Interviewer: What is the target, and where is the site?

Designer: It is a DUF4279 domain-containing protein from Chryseobacterium, possibly just one domain. The site consists mostly of strands, with aromatic and charged residues and adjoining loops.

Interviewer: The target sequence is MTEYILKIEASKQFFPQITSVLGIEPSKTDYAWELSIKENDEVFTKAIPYFISLIEHKRSELEKIGITGGSVSVWLYKVYIGQCNMEFSPAEMKLLSDHDITLCVSCWEDVKDDQVEKNR

The starting binder, a nanobody, is EVQLQASGGGLVQAGGSLRLSCAASGSGYSFIIMAWYRQSPGKERELVAKSILGVLSYADSVKGRFTISNDAAKNTVDLQMNSLKPEDTAVYYCNARAVRTGIGNHRQEDVWGQGTQVTVSS

Modelled complex:
């Protein structure tokens, strides 16, 4: 099971402005502005190009409110059984690099392997 | 710091229903796995139900009787227990596996709530 998150770190007072600039409502605004794409969403396999498409023509507007490349990251959460296989194309890596966006990956093995041995 | 608060236990007649609730607190975390476990005296703690990124699964002993529900926006997971049997008598624990997020500051946590007693009388 996999989830991609576009994460924009900013002071909470700027979250409405980020929404306005990008033209899309966030999934979560706890301590950062976050847009989530989960497995089975229509854009899941295109999450990185999609996130870049939201930002690439809005960089000037984001910079006016203090959002720089260092404030923007993409997160991949993966929960797996047995094998954890991932591929990132050269095109996807180039998109991230050209926009100075870090890809953060957090992988977790399913609880099933923890039930007998790790719960003791 | 992540903390879990479980509530909703109690005494119920066989065939009855009970709803447990687990609320997670903490800022800067994404909750990846949320689960309910139970432990009867003299037995190992066993998985009852889990939510992995909103995808639900159940132990065979509770399928069709128990329902887990997840509210990711509120960081809550509830367990609706129907058609309760004396064998369901246990201390019920909620568990969360969470990721503290920040570039260069990733941390995974495995957190347990305090138990809540469920007693099913015949």

How should we read the results?

Designer: Structures and binding changes are all computed, not measured. Numbering runs sequentially along each chain, without an antibody scheme. Each variant is compared with the parent sequence, the best so far.

Interviewer: What does Tyr29Arg + Gln108Thr do to the binder?

Designer: Tyr29 in CDR1 hydrogen-bonds through its backbone to target Lys28. Gln108 in CDR3 bonds to the target's Cys107 backbone and lies against its Trp108. The pair is predicted to destabilize the complex. No reliable pose emerges, and either mutation could be responsible.

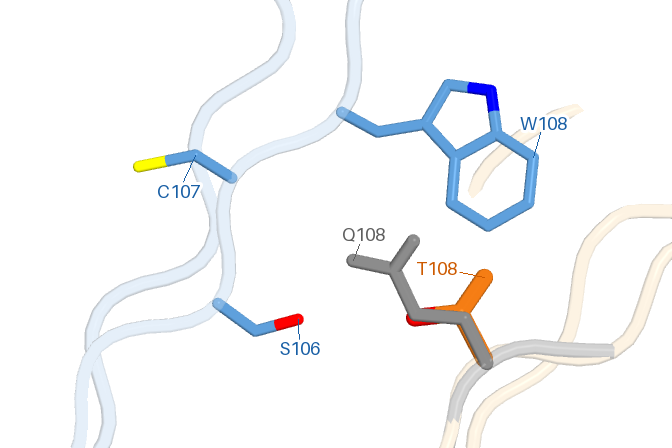
Gln108Thr overlaid on the parent pose near target Ser106, Cys107 and Trp108, with the old side chain gray, the new orange and target residues blue. Here and below, any dashes link polar atoms that lie close in one sampled model; the discussion ignores those that don't recur across predictions.

Interviewer: And Leu53Glu + Gln108Tyr?

Designer: Leu53 in CDR2 rests on target Met1, Thr2 and Glu3, while Gln108 has the contacts just described. The modelled interaction gets weaker. Placement is uncertain, though glutamate might repel target Glu3.

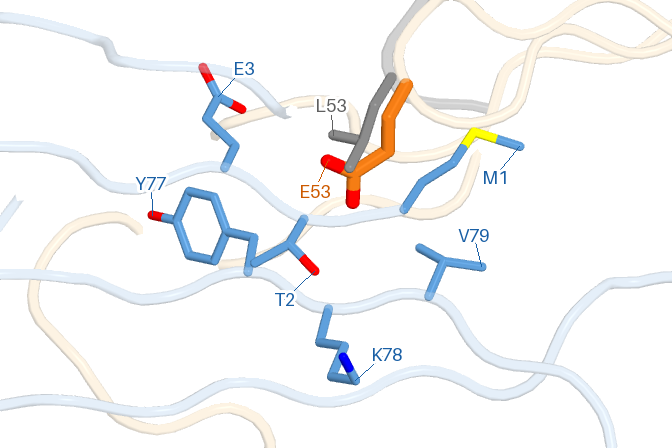
Leu53Glu overlaid on the parent pose near target Met1, Thr2 and Glu3.

Interviewer: What about Leu53Lys alone?

Designer: This puts a positive charge where leucine meets the target's first strand. The variant is less likely to bind, by the model, and has no dependable pose. Leucine's nonpolar contact probably matters more than any pairing with target Glu3.

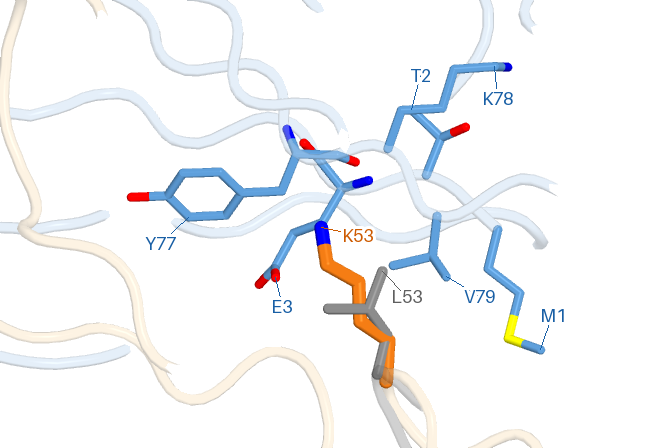
Leu53Lys overlaid on the parent pose near target Met1, Thr2 and Glu3.

Interviewer: How does Thr101Tyr + Ile103Ser fare?

Designer: Both are in CDR3. Thr101 hydrogen-bonds to target Lys7 and Tyr31 and touches Trp75 and Tyr77; Ile103 meets target Ser73 and Thr102. The modelled interaction weakens, leaving the docking unresolved. Tyrosine may be too bulky, or serine too small and polar.

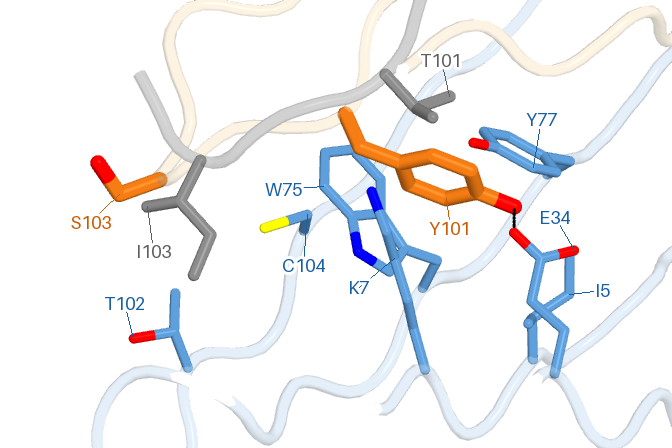
Thr101Tyr + Ile103Ser near target Lys7, Trp75, Tyr77 and Thr102.

Interviewer: And Leu53Arg + Arg97His?

Designer: Leu53 covers the target's N-terminus, and Arg97 in CDR3 leans on target Trp108 and Val111. Predicted stability falls, with no trustworthy pose. This fits a dislike of charge at binder position 53, though losing arginine's reach could contribute.

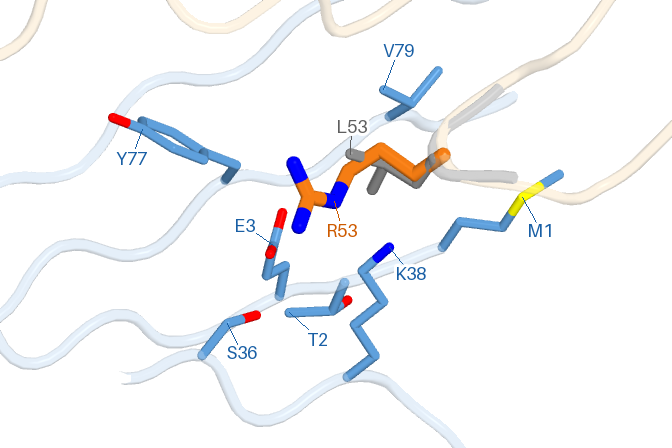
Leu53Arg overlaid on the parent pose near target Met1, Glu3 and Lys38.

Interviewer: What happens with Ile52Val + Thr101Val?

Designer: Ile52 in CDR2 contacts target Met1 and Val79, and Thr101 bonds to target Lys7 and Tyr31. By the model, binding becomes less likely, and the pose is unclear. Valine resembles threonine but lacks its hydroxyl, a possible cost that this pair cannot isolate.

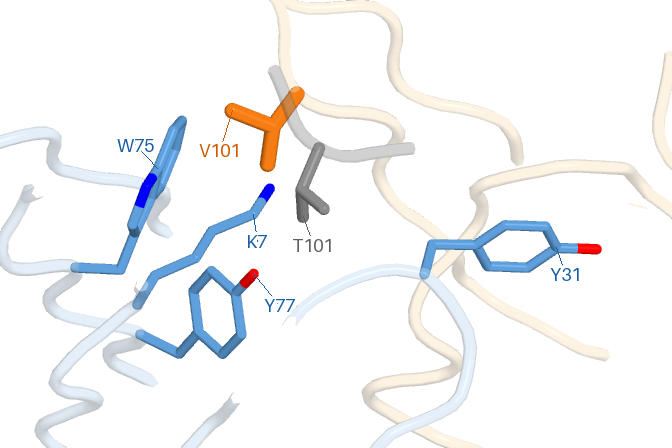
Thr101Val near target Lys7, Tyr31, Trp75 and Tyr77.

Interviewer: What about Gln108Leu?

Designer: It replaces the amide beside target Cys107 and Trp108 with hydrocarbon. This is predicted to destabilize the complex, and no convincing arrangement appears. Glutamine's slender shape and polar tip may suit that strand better.

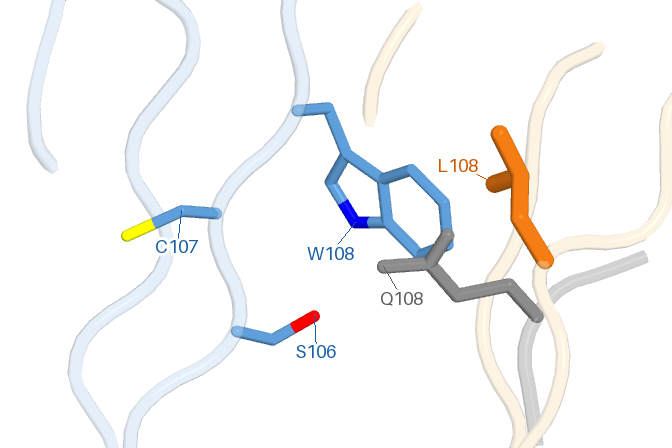
Gln108Leu near target Ser106, Cys107 and Trp108.

Interviewer: And Tyr58Val?

Designer: Tyr58 in CDR2 has no consistent target contact. The modelled interaction gets stronger, so this becomes the parent sequence. Valine makes no steady contact either. Framework Leu47 now meets target Val111, while the binder's Tyr29 and Gln108 lose their hydrogen bonds. The effect seems indirect, and the contacts don't explain it.

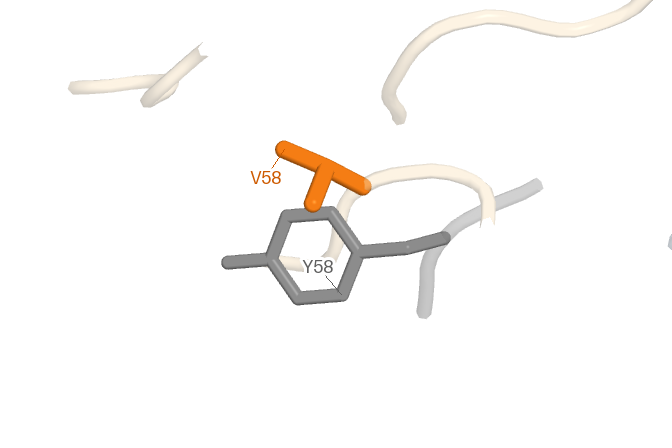
Tyr58Val, with no target residue close enough to draw.

Interviewer: What does Thr101Gln + Gly102Asn do?

Designer: In this parent, Thr101 bonds to target Lys7 through backbone and side chain and touches Trp75. Binder Gly102 grazes target Glu9 and Trp75. The pair is predicted to stabilize the complex and is carried forward. Gln101 keeps the backbone bond and Trp75 contact, but its side chain bonds to target Tyr77 instead. Asn102 only brushes Trp75. Glutamine's longer polar reach may help, though neither mutation is isolated.

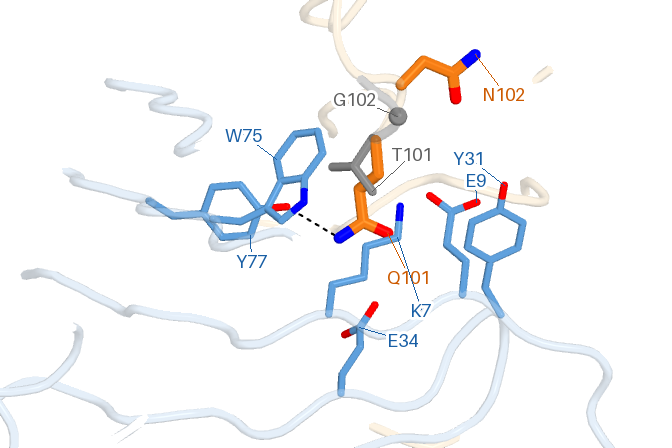
Thr101Gln + Gly102Asn near target Lys7, Glu9, Trp75 and Tyr77.

Interviewer: And Gln108Trp?

Designer: The binder's Gln108 now just rests against the target's Trp108. Modelled binding weakens. The new ring keeps that contact, and binder Ser27 and Tyr37 reach target Tyr31 and Val116 respectively, but binder His106 loses target Trp75. The extra bulk may displace CDR3.

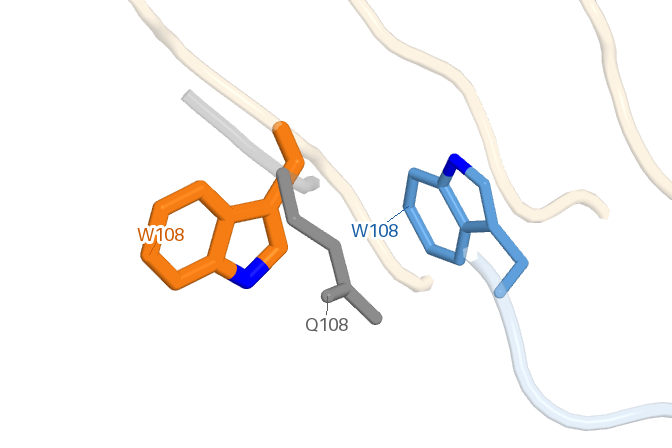
Binder Gln108Trp beside the target's own Trp108.

Interviewer: How about Gly28Asn + Gln101Val?

Designer: Gly28 in CDR1 skims target Tyr31, while Gln101 engages target Lys7, Trp75 and Tyr77. This variant is less likely to bind, by the model. Asn28 has no stable contact. Val101 retains Lys7 and Trp75 but loses the Tyr77 bond, a plausible cost even though binder Val99 gains target Ser106. Replacing glycine may also matter.

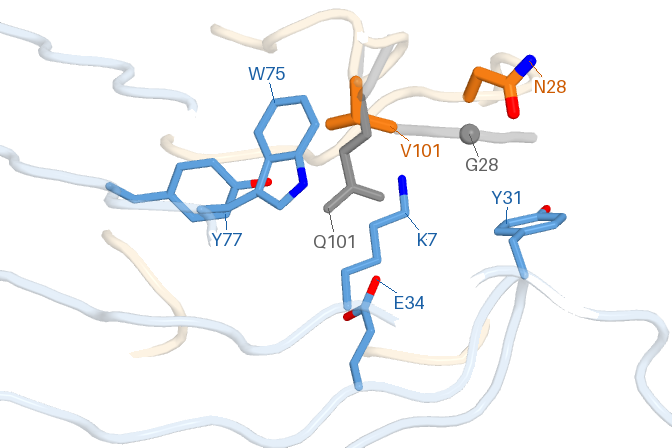
Gln101Val + Gly28Asn near target Lys7, Tyr31, Trp75 and Tyr77.

Interviewer: And Ile33Phe + Lys50Arg?

Designer: Ile33 in CDR1 sits against target Val79 and Val111. Lys50 in CDR2 forms a salt bridge with target Asp110 and touches Val111. The pair is predicted to destabilize the complex severely, with no credible pose. Arginine preserves the charge, so the trouble may be fitting larger side chains here.

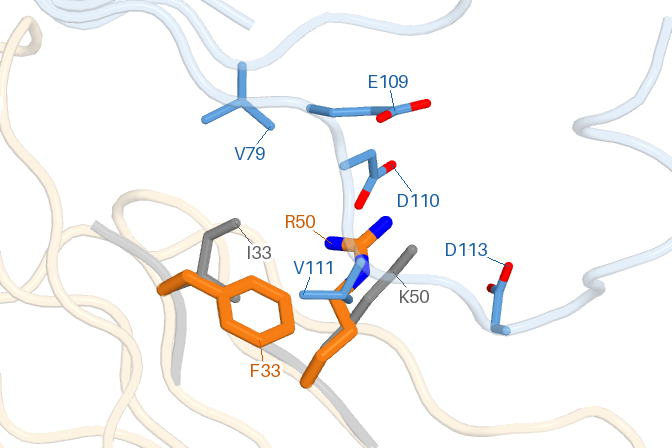
Lys50Arg + Ile33Phe overlaid on the parent pose near target Val79, Asp110 and Val111.

Interviewer: What comes of Asn102Met + Ile103Asn?

Designer: Binder Asn102 lightly touches target Trp75, and Ile103 rests on target Thr102. The modelled interaction gets weaker. Neither replacement holds a contact, and binder Gln101 loses its bonds to target Lys7 and Tyr77, although binder Tyr37 gains target Val116. Losing isoleucine's nonpolar contact may loosen the loop, but methionine could share the blame.

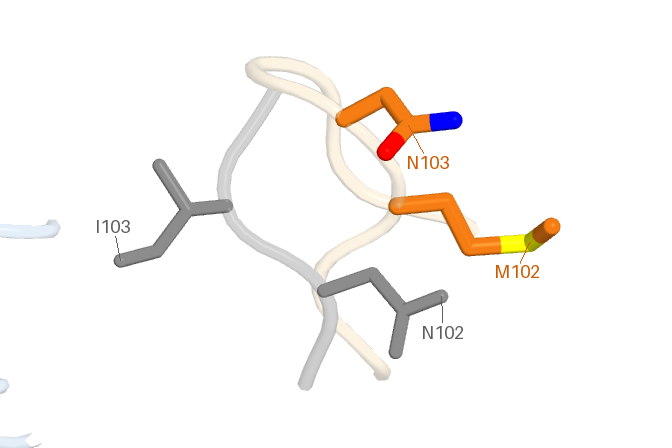
Ile103Asn + Asn102Met, with the old binder overlaid on the new pose and no target residue close enough to draw.

Interviewer: And Ile52Val alone?

Designer: Ile52 lies against target Met1 and Val79. Predicted stability is essentially unchanged, so the parent stays. Valine keeps both contacts, and binder Ser27 picks up target Tyr31. Isoleucine's extra carbon seems dispensable, which casts suspicion on Thr101Val in the earlier pair.

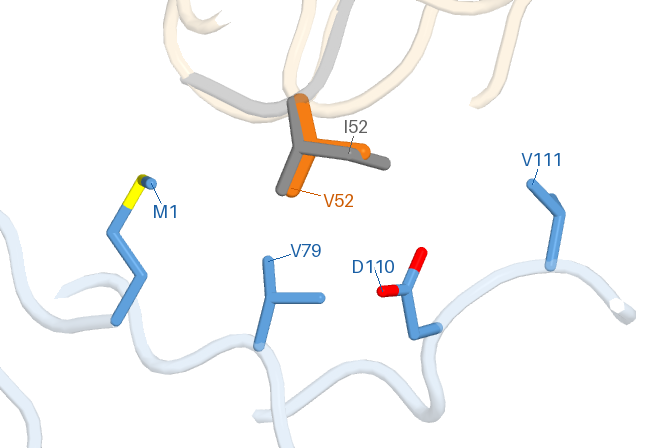
Ile52Val near target Met1 and Val79.

Interviewer: What about Ile33Gly + Asn102Trp?

Designer: Ile33 contacts target Val79 and Val111, while Asn102 is at the fringe of target Trp75. The model makes binding far less likely and cannot settle on a pose. Glycine may leave a cavity by the valines, or tryptophan may crowd CDR3.

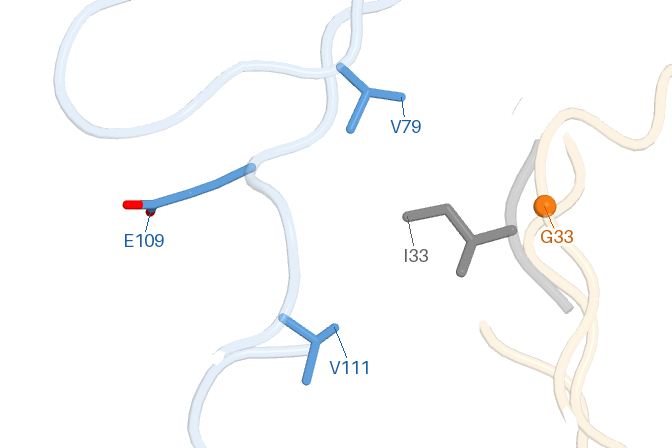
Ile33Gly near target Val79, Glu109 and Val111.

Interviewer: And Ile52Val + His106Met?

Designer: Ile52 touches target Met1 and Val79, and His106 in CDR3 lies on target Trp75 and Cys104. Together the mutations are predicted to stabilize the complex, and both enter the parent sequence. Each keeps its contacts, while binder Ile103 gains target Trp75 and Cys104, and binder Val99 gains target Ser106. Since Ile52Val alone is neutral, methionine probably drives the gain, its flexible nonpolar chain letting CDR3 settle onto this patch.

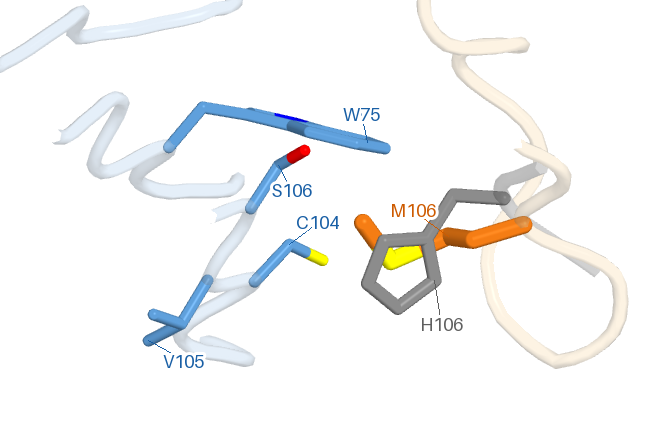
His106Met near target Trp75, Cys104, Val105 and Ser106.

Interviewer: What does Gly28Leu + Lys50Gly do?

Designer: Gly28 grazes target Tyr31. Lys50 pairs with target Asp110 and bonds to the Val111 backbone. The modelled interaction weakens. Leu28 settles against Tyr31, but Gly50 loses lysine's contacts, and binder Gln101 trades its side-chain bond from target Tyr77 to Lys7. The missing salt bridge is a likely cause, though not an isolated one.

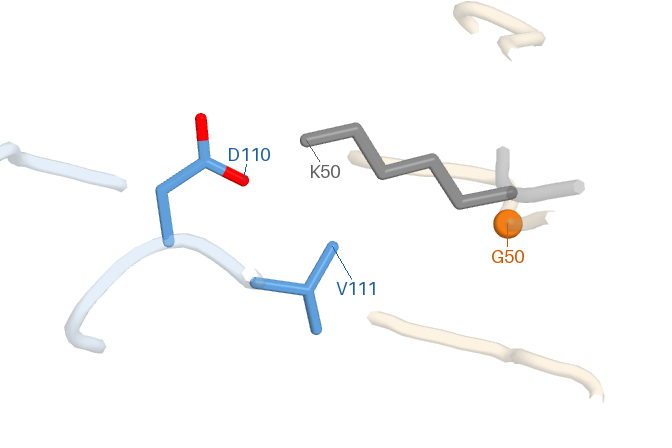
Lys50Gly near target Asp110 and Val111.

Interviewer: Which design comes out best overall?

Designer: The one carrying Ile52Val + Tyr58Val + Thr101Gln + Gly102Asn + His106Met. It is far more likely to bind than the start, by the model, although confidence in its interface is only moderate.

Its sequence is EVQLQASGGGLVQAGGSLRLSCAASGSGYSFIIMAWYRQSPGKERELVAKSVLGVLSVADSVKGRFTISNDAAKNTVDLQMNSLKPEDTAVYYCNARAVRQNIGNMRQEDVWGQGTQVTVSS

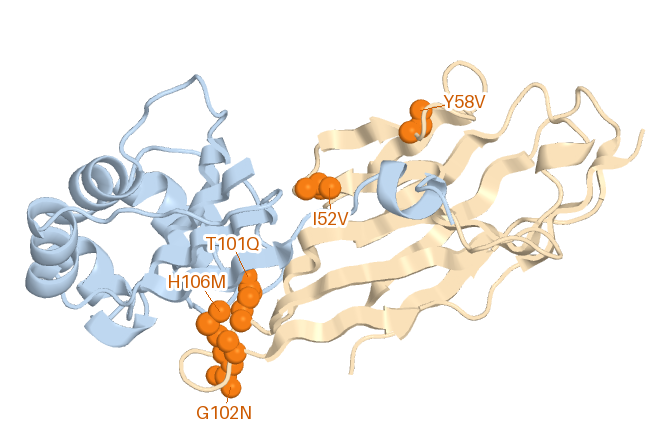
The final complex, with the target pale blue, the binder pale orange and side chains that differ from the start as orange spheres.

Interviewer: So what does this target want from a binder?

Designer: The predictions favor medium-sized nonpolar side chains across its strands: Met106 and Ile103 on target Trp75 and Cys104, Ile33 on target Val79, valine or isoleucine at 52 by target Met1, and Leu53 along the target's N-terminus.

They also favor well-placed polar groups. Binder Gln101 bonds to target Lys7, Glu34 and Tyr77, Gln108 to target Ser106 and the Cys107 backbone, and Lys50 pairs with target Asp110. Away from direct contact, valine is preferred to tyrosine at binder position 58.

On the binder, the predictions argue against charge at 53, replacing Gln108, valine or tyrosine at 101, polar residues at 103, and large size changes at 33 or 50. Only Leu53Lys, Gln108Leu and Gln108Trp support those warnings singly; the rest come from paired mutations and are less certain.